# Shaping a nanobody against the bleomycin resistance protein

The binder covers a patch of the bacterial bleomycin resistance protein where strands and neighbouring loops present aromatic, aliphatic and charged side chains together. It is a nanobody, a single antibody domain with three variable loops, CDR1 to CDR3. All structures and binding effects here are computed by a model rather than measured.

Target sequence: MLSDTAIPTLPSRDLDETIEFYSQLGFQVHFDPAPLNPYVILRRGTIELHFFQLLEIVPAESYGGCYLRVSDVDTLFSEFSEQCLPILGIPRLGTIEGKPWGMREFYVVDPSGNLIRVGQPIS

Starting nanobody: QVQLVESGGGLVQAGGSLRLSCAASGSIGFNYVVGWYRQAPGKQRELVAAILDGGDIVYADSVKGRFTLSRDNAKNTVYLQMNSLKPEDTAVYYCNVDGPDDYWGQGTQVTVSS

Structure prediction before any mutation:
């Protein structure tokens, strides 16, 4: 059953760098041969992220990000953890934990400084 | 790189009110969670109230109906209005931003006398 969805569009300082990072996390690359501006679509299962080029990004000062609500946050975290991402700096993988607001969450900071928060409700 | 500056704590009689402020220096991302925690002597730090990344506000059961969390985006400031204060509300109150890093203020003491 298809339902209405929203798709995040995030800035990237370097689209090749972004592609490499997310491909390591199991995203697949789609290209649109028509666009006037550099633009990339990345998909992992039902998760879809769009990126536009913004060369002047300072990753430590980025406001970019989104929340991914997923059906199995622990499995996704385990798969990302196998990729030996840094635990400090940019990019990095955060730790997974239960939050006092009823969500089990971890996060990823990509090379452009986007904060990707990933969570699942605690039943 | 976010720095948090808390203000508004102090000594107040039971039944009174205080308004805590937390001013952020630097950028708070759209999907950050912003709020207040407190820690009484000998107890674990506990959530008081938070504005979630979707804008929903959650409150601890012990403060619901008495405390109100609000946000002024133009001033990059979060407020905790505390009404009907009880001696049990005595604690150090901490502002927190749950973003790419976990940012905490230094804490402000709230003391509610009976």

Residues are numbered sequentially along each chain, without an antibody numbering scheme. At the start, CDR1 lies against the target's Tyr63, Cys66 and Leu115, and CDR2 against its Tyr67 and Trp101. CDR3 meets its Tyr107, Val109, Arg92, Lys99 and Arg117. Both chains have a Pro100, and the target's rests against the nanobody framework.

Every substitution is in the binder. Each variant is made from, and compared with, the best design so far, called the working design.

## 1. Valine 58 to tryptophan

Val58, in CDR2, only grazes the target's Trp101. Bearing tryptophan here, the binder is predicted to bind less strongly. The model finds no convincing placement for it, so no contacts explain the loss. The starting sequence remains the working design.

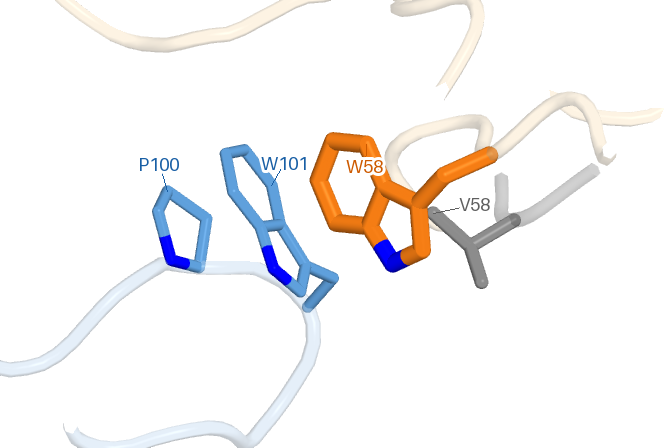
Valine 58 to tryptophan near the target's Pro100 and Trp101, with the old side chain gray, the new one orange and target residues blue. The close-ups each come from a single predicted structure, whose polar contacts are dashed; a bond that most other predictions lack is treated as absent in the text.

## 2. Glycine 99 to arginine

Gly99, in CDR3, lightly touches the target's Tyr107 and Arg117. The arginine variant is predicted to lower affinity and is set aside. Its position on the target is uncertain, but a long side chain may not fit where glycine has none.

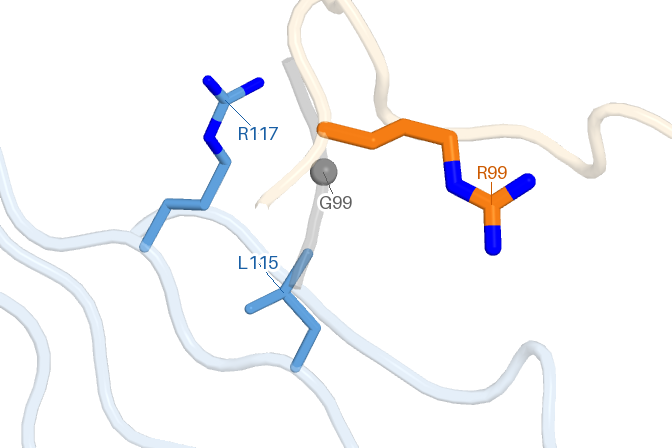
Glycine 99 to arginine, with the target's Leu115 and Arg117.

## 3. Proline 100 to phenylalanine

The binder's Pro100, in CDR3, rests on the target's Val109 and Leu115 and makes a backbone hydrogen bond to its Tyr107. The computed result for phenylalanine is a setback, so proline stays. No reliable complex emerges. Phenylalanine is also hydrophobic, but it is larger and lacks the backbone-closing ring that may shape this loop.

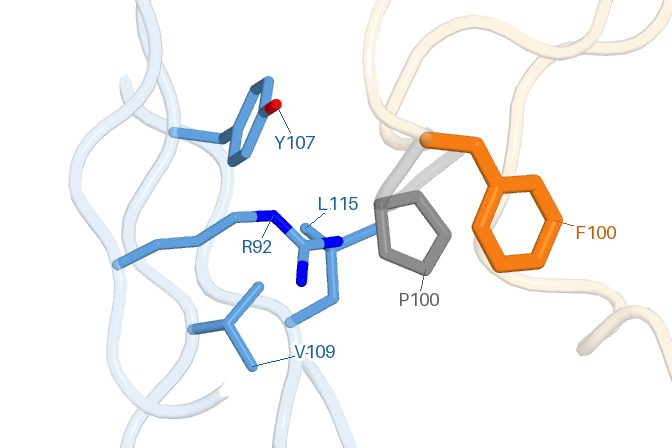
Proline 100 to phenylalanine, with the target's Arg92, Tyr107, Val109 and Leu115.

## 4. Asparagine 31 to serine, aspartate 53 to alanine, valine 58 to tryptophan

Asn31, in CDR1, hydrogen-bonds to the backbone of the target's Cys66 and Leu115, packs on that leucine, and bonds through its own backbone to the target's Arg117. In CDR2, Asp53 lies against the target's Tyr67 and Val58 skims its Trp101. In this triple variant the modelled interaction is strengthened, and it becomes the working design.

Ser31 and Ala53 keep their predecessors' contacts, and Trp58 packs against the target's Trp101, while framework Tyr37 leaves the target's Pro100. Aromatic packing and removal of a charge beside a ring could both help. Trp58 alone was unfavorable, however, so its effect seems to depend on context, and no single substitution can take the credit.

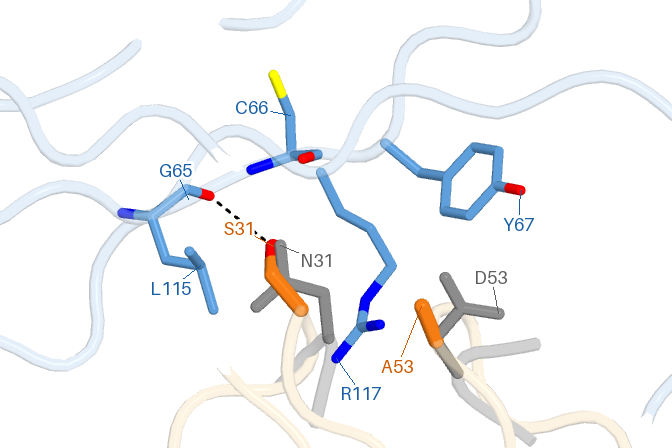
Asparagine 31 to serine and aspartate 53 to alanine, with the target's Gly65, Cys66, Tyr67, Leu115 and Arg117.

## 5. Glycine 99 to valine

Gly99 still makes only glancing contact with the target's Tyr107 and Arg117. With valine engineered here, the target is expected to find the binder a far looser partner, and glycine is kept. The model cannot settle on a binding position. Valine is short and uncharged, suggesting that the difficulty extends beyond arginine's length or charge.

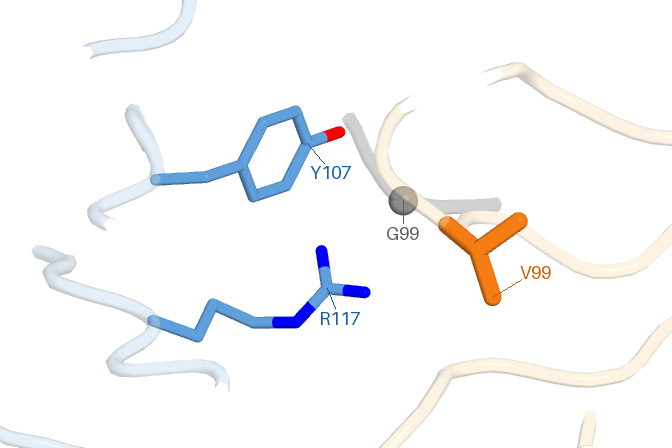
Glycine 99 to valine, laid onto the earlier design's pose, with the target's Tyr107 and Arg117.

## 6. Serine 27 to arginine

Ser27, in CDR1, sits against the target's Tyr63. Bearing arginine, the binder is predicted to bind more strongly, and this becomes the working design. Arg27 packs on the same tyrosine, and the binder's Val33 gains contact with the target's Arg117. Arginine's flat, charged tip often pairs well with aromatic rings, which may explain the gain.

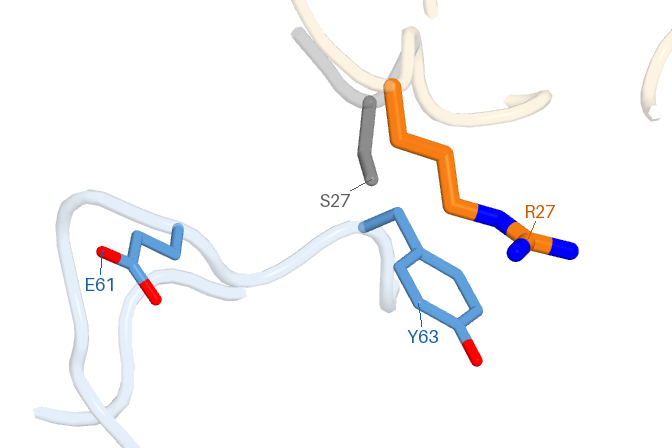
Serine 27 to arginine, with the target's Glu61 and Tyr63.

## 7. Glycine 99 to methionine

Methionine places a flexible, unbranched side chain where Gly99 brushes the target's Tyr107 and Arg117. The variant is predicted to lower affinity sharply and is dropped. Again no dependable complex forms in the model. The loop may have no room for a side chain here, or may need a backbone bend that glycine adopts most easily.

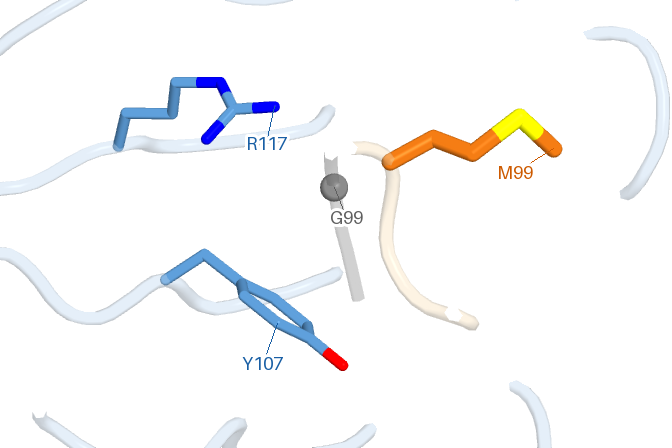
Glycine 99 to methionine, with the target's Tyr107 and Arg117.

## 8. Glycine 29 to lysine, glycine 99 to serine, proline 100 to glycine

Gly29, in CDR1, grazes the target's Tyr63, and Gly99 its Tyr107 and Arg117. The binder's Pro100 now packs on the target's Tyr107, Val109 and Leu115. The computed result is a large setback, and none of the three is retained. The binder's placement is unresolved. Losing proline's packing and stiffness is a plausible cause, but the substitutions cannot be separated.

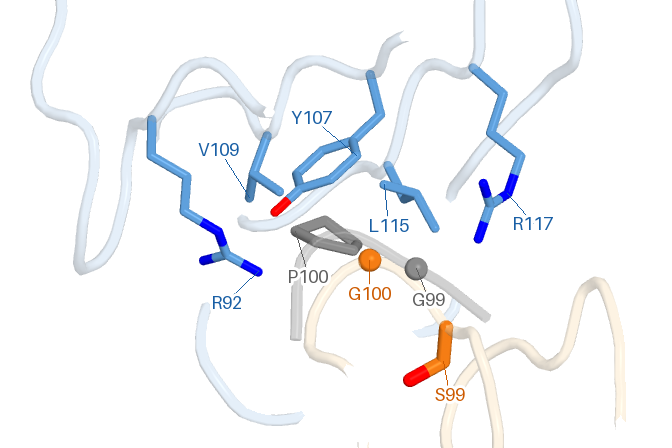
Proline 100 to glycine and glycine 99 to serine, with the target's Arg92, Tyr107, Val109, Leu115 and Arg117.

## 9. Aspartate 98 to serine

Asp98, in CDR3, forms salt bridges with the target's Lys99 and Arg117, packs on its Trp101, and hydrogen-bonds to its Tyr107 and, through the backbone, Arg117. It also lies near the like charges of the target's Glu97 and Glu105. In the serine variant the modelled interaction is greatly weakened, so aspartate stays. With no credible complex to inspect, the likeliest reading is that the salt bridges outweigh any repulsion.

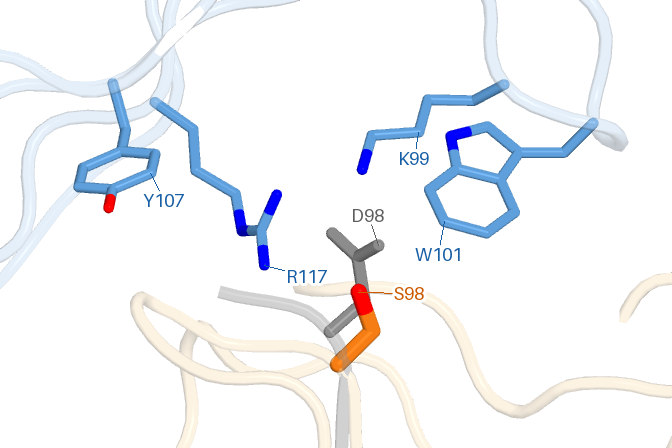
Aspartate 98 to serine, with the target's Lys99, Trp101, Tyr107 and Arg117.

## 10. Aspartate 101 to glutamine

The binder's Asp101, also in CDR3, forms a salt bridge with the target's Arg92. If glutamine replaces it, the target is expected to find a much looser partner, and the working design stands. The model cannot place this variant with confidence. Glutamine can hydrogen-bond but is neutral, suggesting that the charge matters.

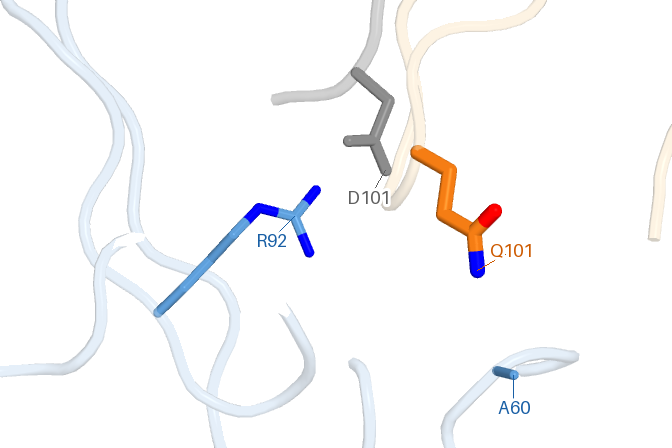
Aspartate 101 to glutamine, with the target's Ala60 and Arg92.

## 11. Arginine 27 to lysine

Arg27 lies against the target's Tyr63, and lysine preserves its positive charge. Bearing this substitution, the binder is predicted to bind less strongly, so arginine is kept.

Lys27 still packs on the tyrosine, and the binder's Tyr37 regains the target's Pro100. However, Ser31 loses its hydrogen bond to the target's Leu115 backbone, and Val33 leaves the target's Arg117. Charge alone seems insufficient; arginine's shape may seat the loop better.

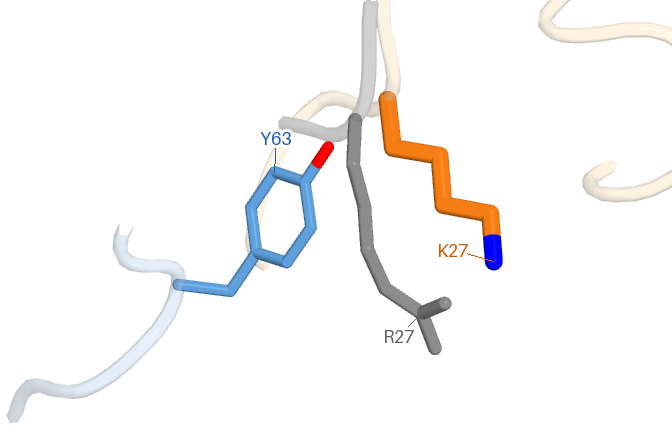
Arginine 27 to lysine, with the target's Tyr63.

## 12. Phenylalanine 30 to aspartate

Phe30, in CDR1, has only slight contact with the target's Tyr63. The aspartate variant is predicted to enhance affinity greatly and becomes the working design.

Asp30 hardly touches the tyrosine either. Next door, Ser31 trades its hydrogen bond to the target's Cys66 backbone for packing against that residue. These small shifts do not explain so large a gain, though a polar residue might favor a better loop shape.

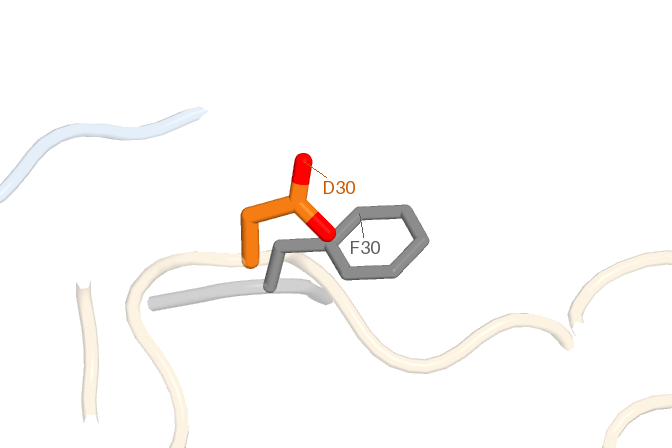
Phenylalanine 30 to aspartate, with no target residue close enough to be drawn.

## 13. Serine 31 to lysine, tyrosine 32 to glutamine, proline 100 to isoleucine

Ser31 nestles against the target's Gly65, Cys66 and Leu115, with hydrogen bonds to its Leu115 and Arg117. The binder's Tyr32 and Pro100 also cover that leucine, the proline reaching the target's Tyr107 and Val109 too. The computed result is a severe setback, and the variant is discarded. No trustworthy arrangement is found. All three substitutions disturb the packing around the target's Leu115, so any could be responsible.

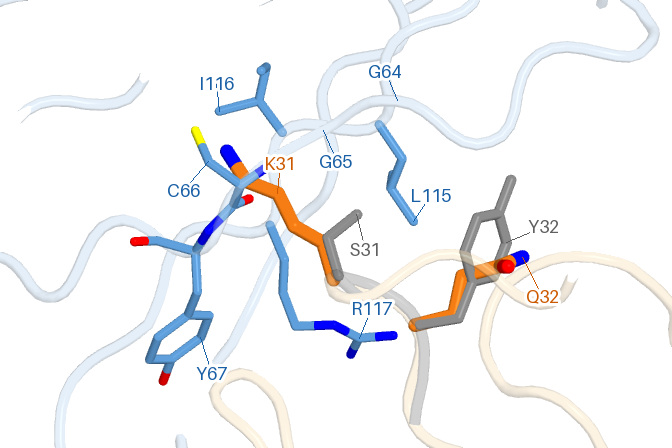
Serine 31 to lysine and tyrosine 32 to glutamine, laid onto the earlier design's pose, with target residues including Gly65, Cys66, Leu115 and Arg117.

## 14. Glycine 29 to leucine, serine 31 to leucine, proline 100 to tyrosine

Gly29 skims the target's Tyr63, Ser31 fits against its Gly65, Cys66 and Leu115, and the binder's Pro100 covers its Tyr107, Val109 and Leu115. In this variant the modelled interaction is much weakened, and the working design is unchanged. The binding geometry is uncertain. Each replacement is larger, so crowding is plausible, although it cannot be assigned to one position.

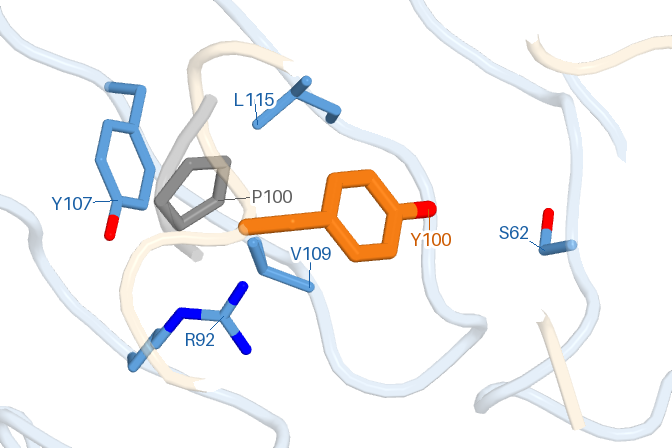
Proline 100 to tyrosine, with the target's Ser62, Arg92, Tyr107, Val109 and Leu115.

## 15. Glycine 29 to leucine, tryptophan 58 to valine, proline 100 to tyrosine

Gly29 lies at the edge of the target's Tyr63, Trp58 against its Trp101, and the binder's Pro100 on its Tyr107, Val109 and Leu115. With all three replaced, the target is expected to find a far looser partner, and none is adopted.

The binder docks differently. Tyr100 packs on the target's Ser62 and Tyr63 and hydrogen-bonds to their backbone, Val58 grazes the target's Pro100, and Leu29 has no stable contact. The new contacts apparently do not make up for the abandoned arrangement.

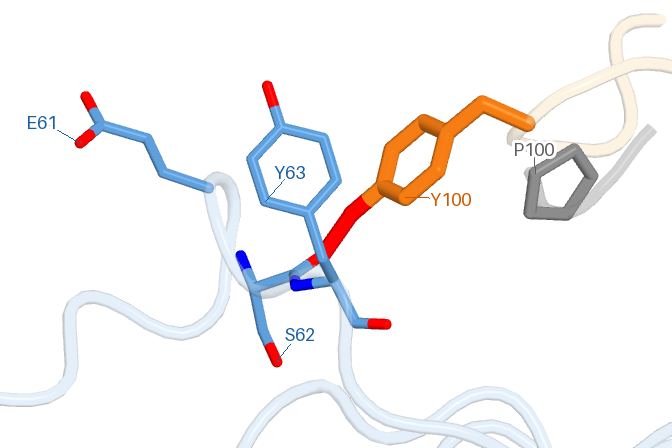
Proline 100 to tyrosine, with the old binder laid onto the new pose beside the target's Glu61, Ser62 and Tyr63.

## 16. Aspartate 98 to phenylalanine

Asp98 bridges the target's Lys99 and Arg117 beside its Trp101 and Tyr107. Bearing phenylalanine here, the binder is predicted to bind far less strongly, so aspartate remains. The model offers no firm placement. Despite the aromatic neighbours, a ring fares poorly, as serine did, and the lost negative charge is the likely common cause.

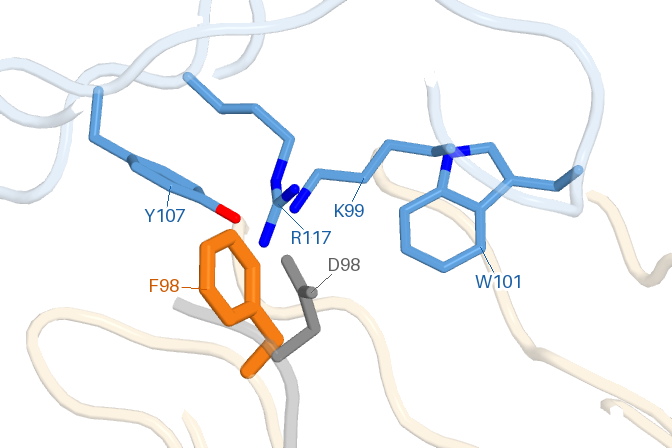
Aspartate 98 to phenylalanine, laid onto the earlier design's pose, with the target's Lys99, Trp101, Tyr107 and Arg117.

## 17. Isoleucine 28 to valine

Ile28, in CDR1, scarcely meets the target's Tyr63. The valine variant is predicted to leave affinity about the same, and the working design keeps isoleucine. Val28 makes the same faint contact, so the missing carbon probably contributes little.

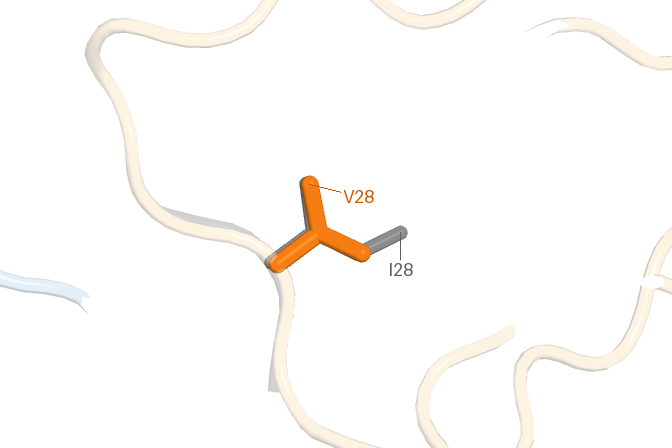
Isoleucine 28 to valine, with no target residue near enough to be drawn.

## 18. Glycine 29 to threonine, leucine 52 to histidine, aspartate 101 to proline

Gly29 brushes the target's Tyr63, Leu52 in CDR2 packs on its Trp101, and the binder's Asp101 pairs with its Arg92. The computed result is a large setback, and the variant is dropped. No clear binding mode appears. Losing the salt bridge could suffice, as the glutamine variant suggests, which leaves the other substitutions' effects unknown.

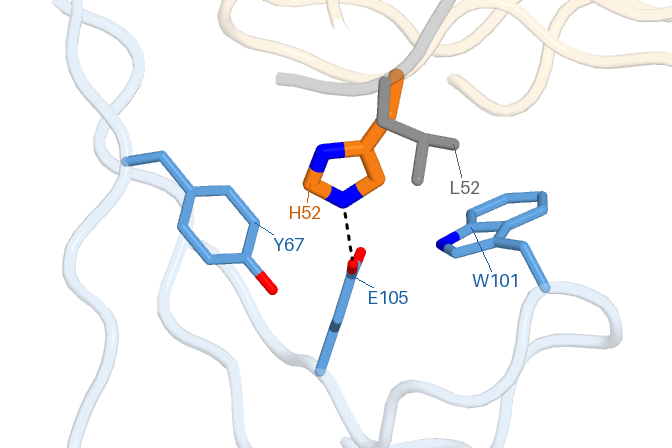
Leucine 52 to histidine, with the target's Tyr67, Trp101 and Glu105.

## 19. Serine 31 to glycine

Ser31 packs on the target's Gly65, Cys66 and Leu115, and hydrogen-bonds to the Leu115 backbone and, through its own backbone, to Arg117. In the glycine variant the modelled interaction is weakened, so serine stays.

Gly31 keeps only the backbone bond. The binder's Asp30 gains a backbone hydrogen bond with the target's Tyr63 and packs on its Gly65, while Tyr37 returns to the target's Pro100. Asp98 moves away from the target's Glu105 but loses its bond to Tyr107. These adjustments seem not to replace serine's snug fit.

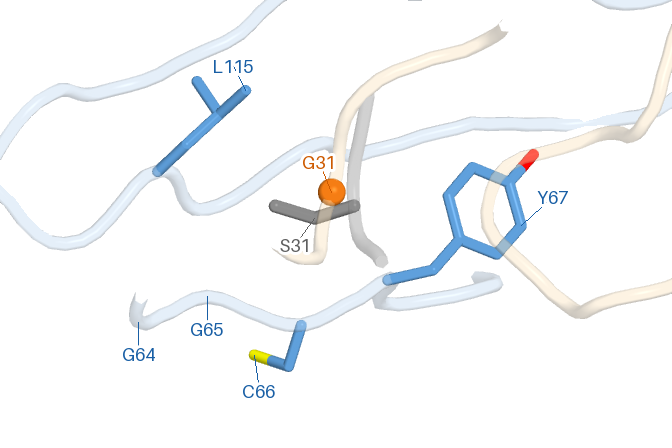
Serine 31 to glycine, with the target's Gly64, Gly65, Cys66, Tyr67 and Leu115.

## The final design

The best design overall is variant 12, which carries Arg27, Asp30, Ser31, Ala53 and Trp58. It is predicted to bind far better than the starting nanobody, and its interface is modelled with confidence.

Final sequence: QVQLVESGGGLVQAGGSLRLSCAASGRIGDSYVVGWYRQAPGKQRELVAAILAGGDIWYADSVKGRFTLSRDNAKNTVYLQMNSLKPEDTAVYYCNVDGPDDYWGQGTQVTVSS

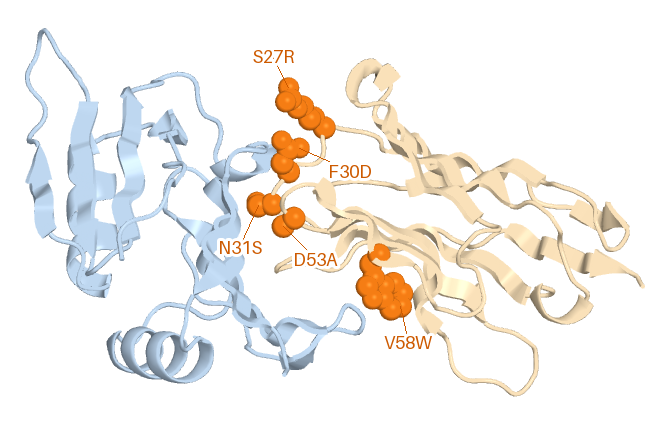
The final complex, with the target pale blue, the binder pale orange and the side chains that differ from the start as orange spheres.

## What this target wants from a binder

The predictions favor leaving CDR3 intact. Asp98 supplies negative charge to the target's Lys99 and Arg117, and Asp101 to its Arg92. Between them, position 99 favors glycine, and position 100 a compact proline against the target's Tyr107, Val109 and Leu115.

In CDR1, they favor arginine over serine or lysine at 27, against the target's Tyr63, and a small hydrogen-bonding side chain at 31, beside its Cys66 and Leu115. Aspartate is strongly preferred to phenylalanine at 30, for unclear reasons, while 28 accepts isoleucine or valine.

The favored design also surrounds the target's Trp101 with the binder's hydrophobic Val33, Leu52 and Trp58, and sets Ala53 against the target's Tyr67. Trp58 is supported only in company with Ser31 and Ala53.

The predictions argue against neutralizing either of these CDR3 aspartates, adding a side chain at 99, replacing the proline at 100, or removing the side chain at 31. Bulk at 29 or 31 is also suspect, although it was tested only alongside other substitutions.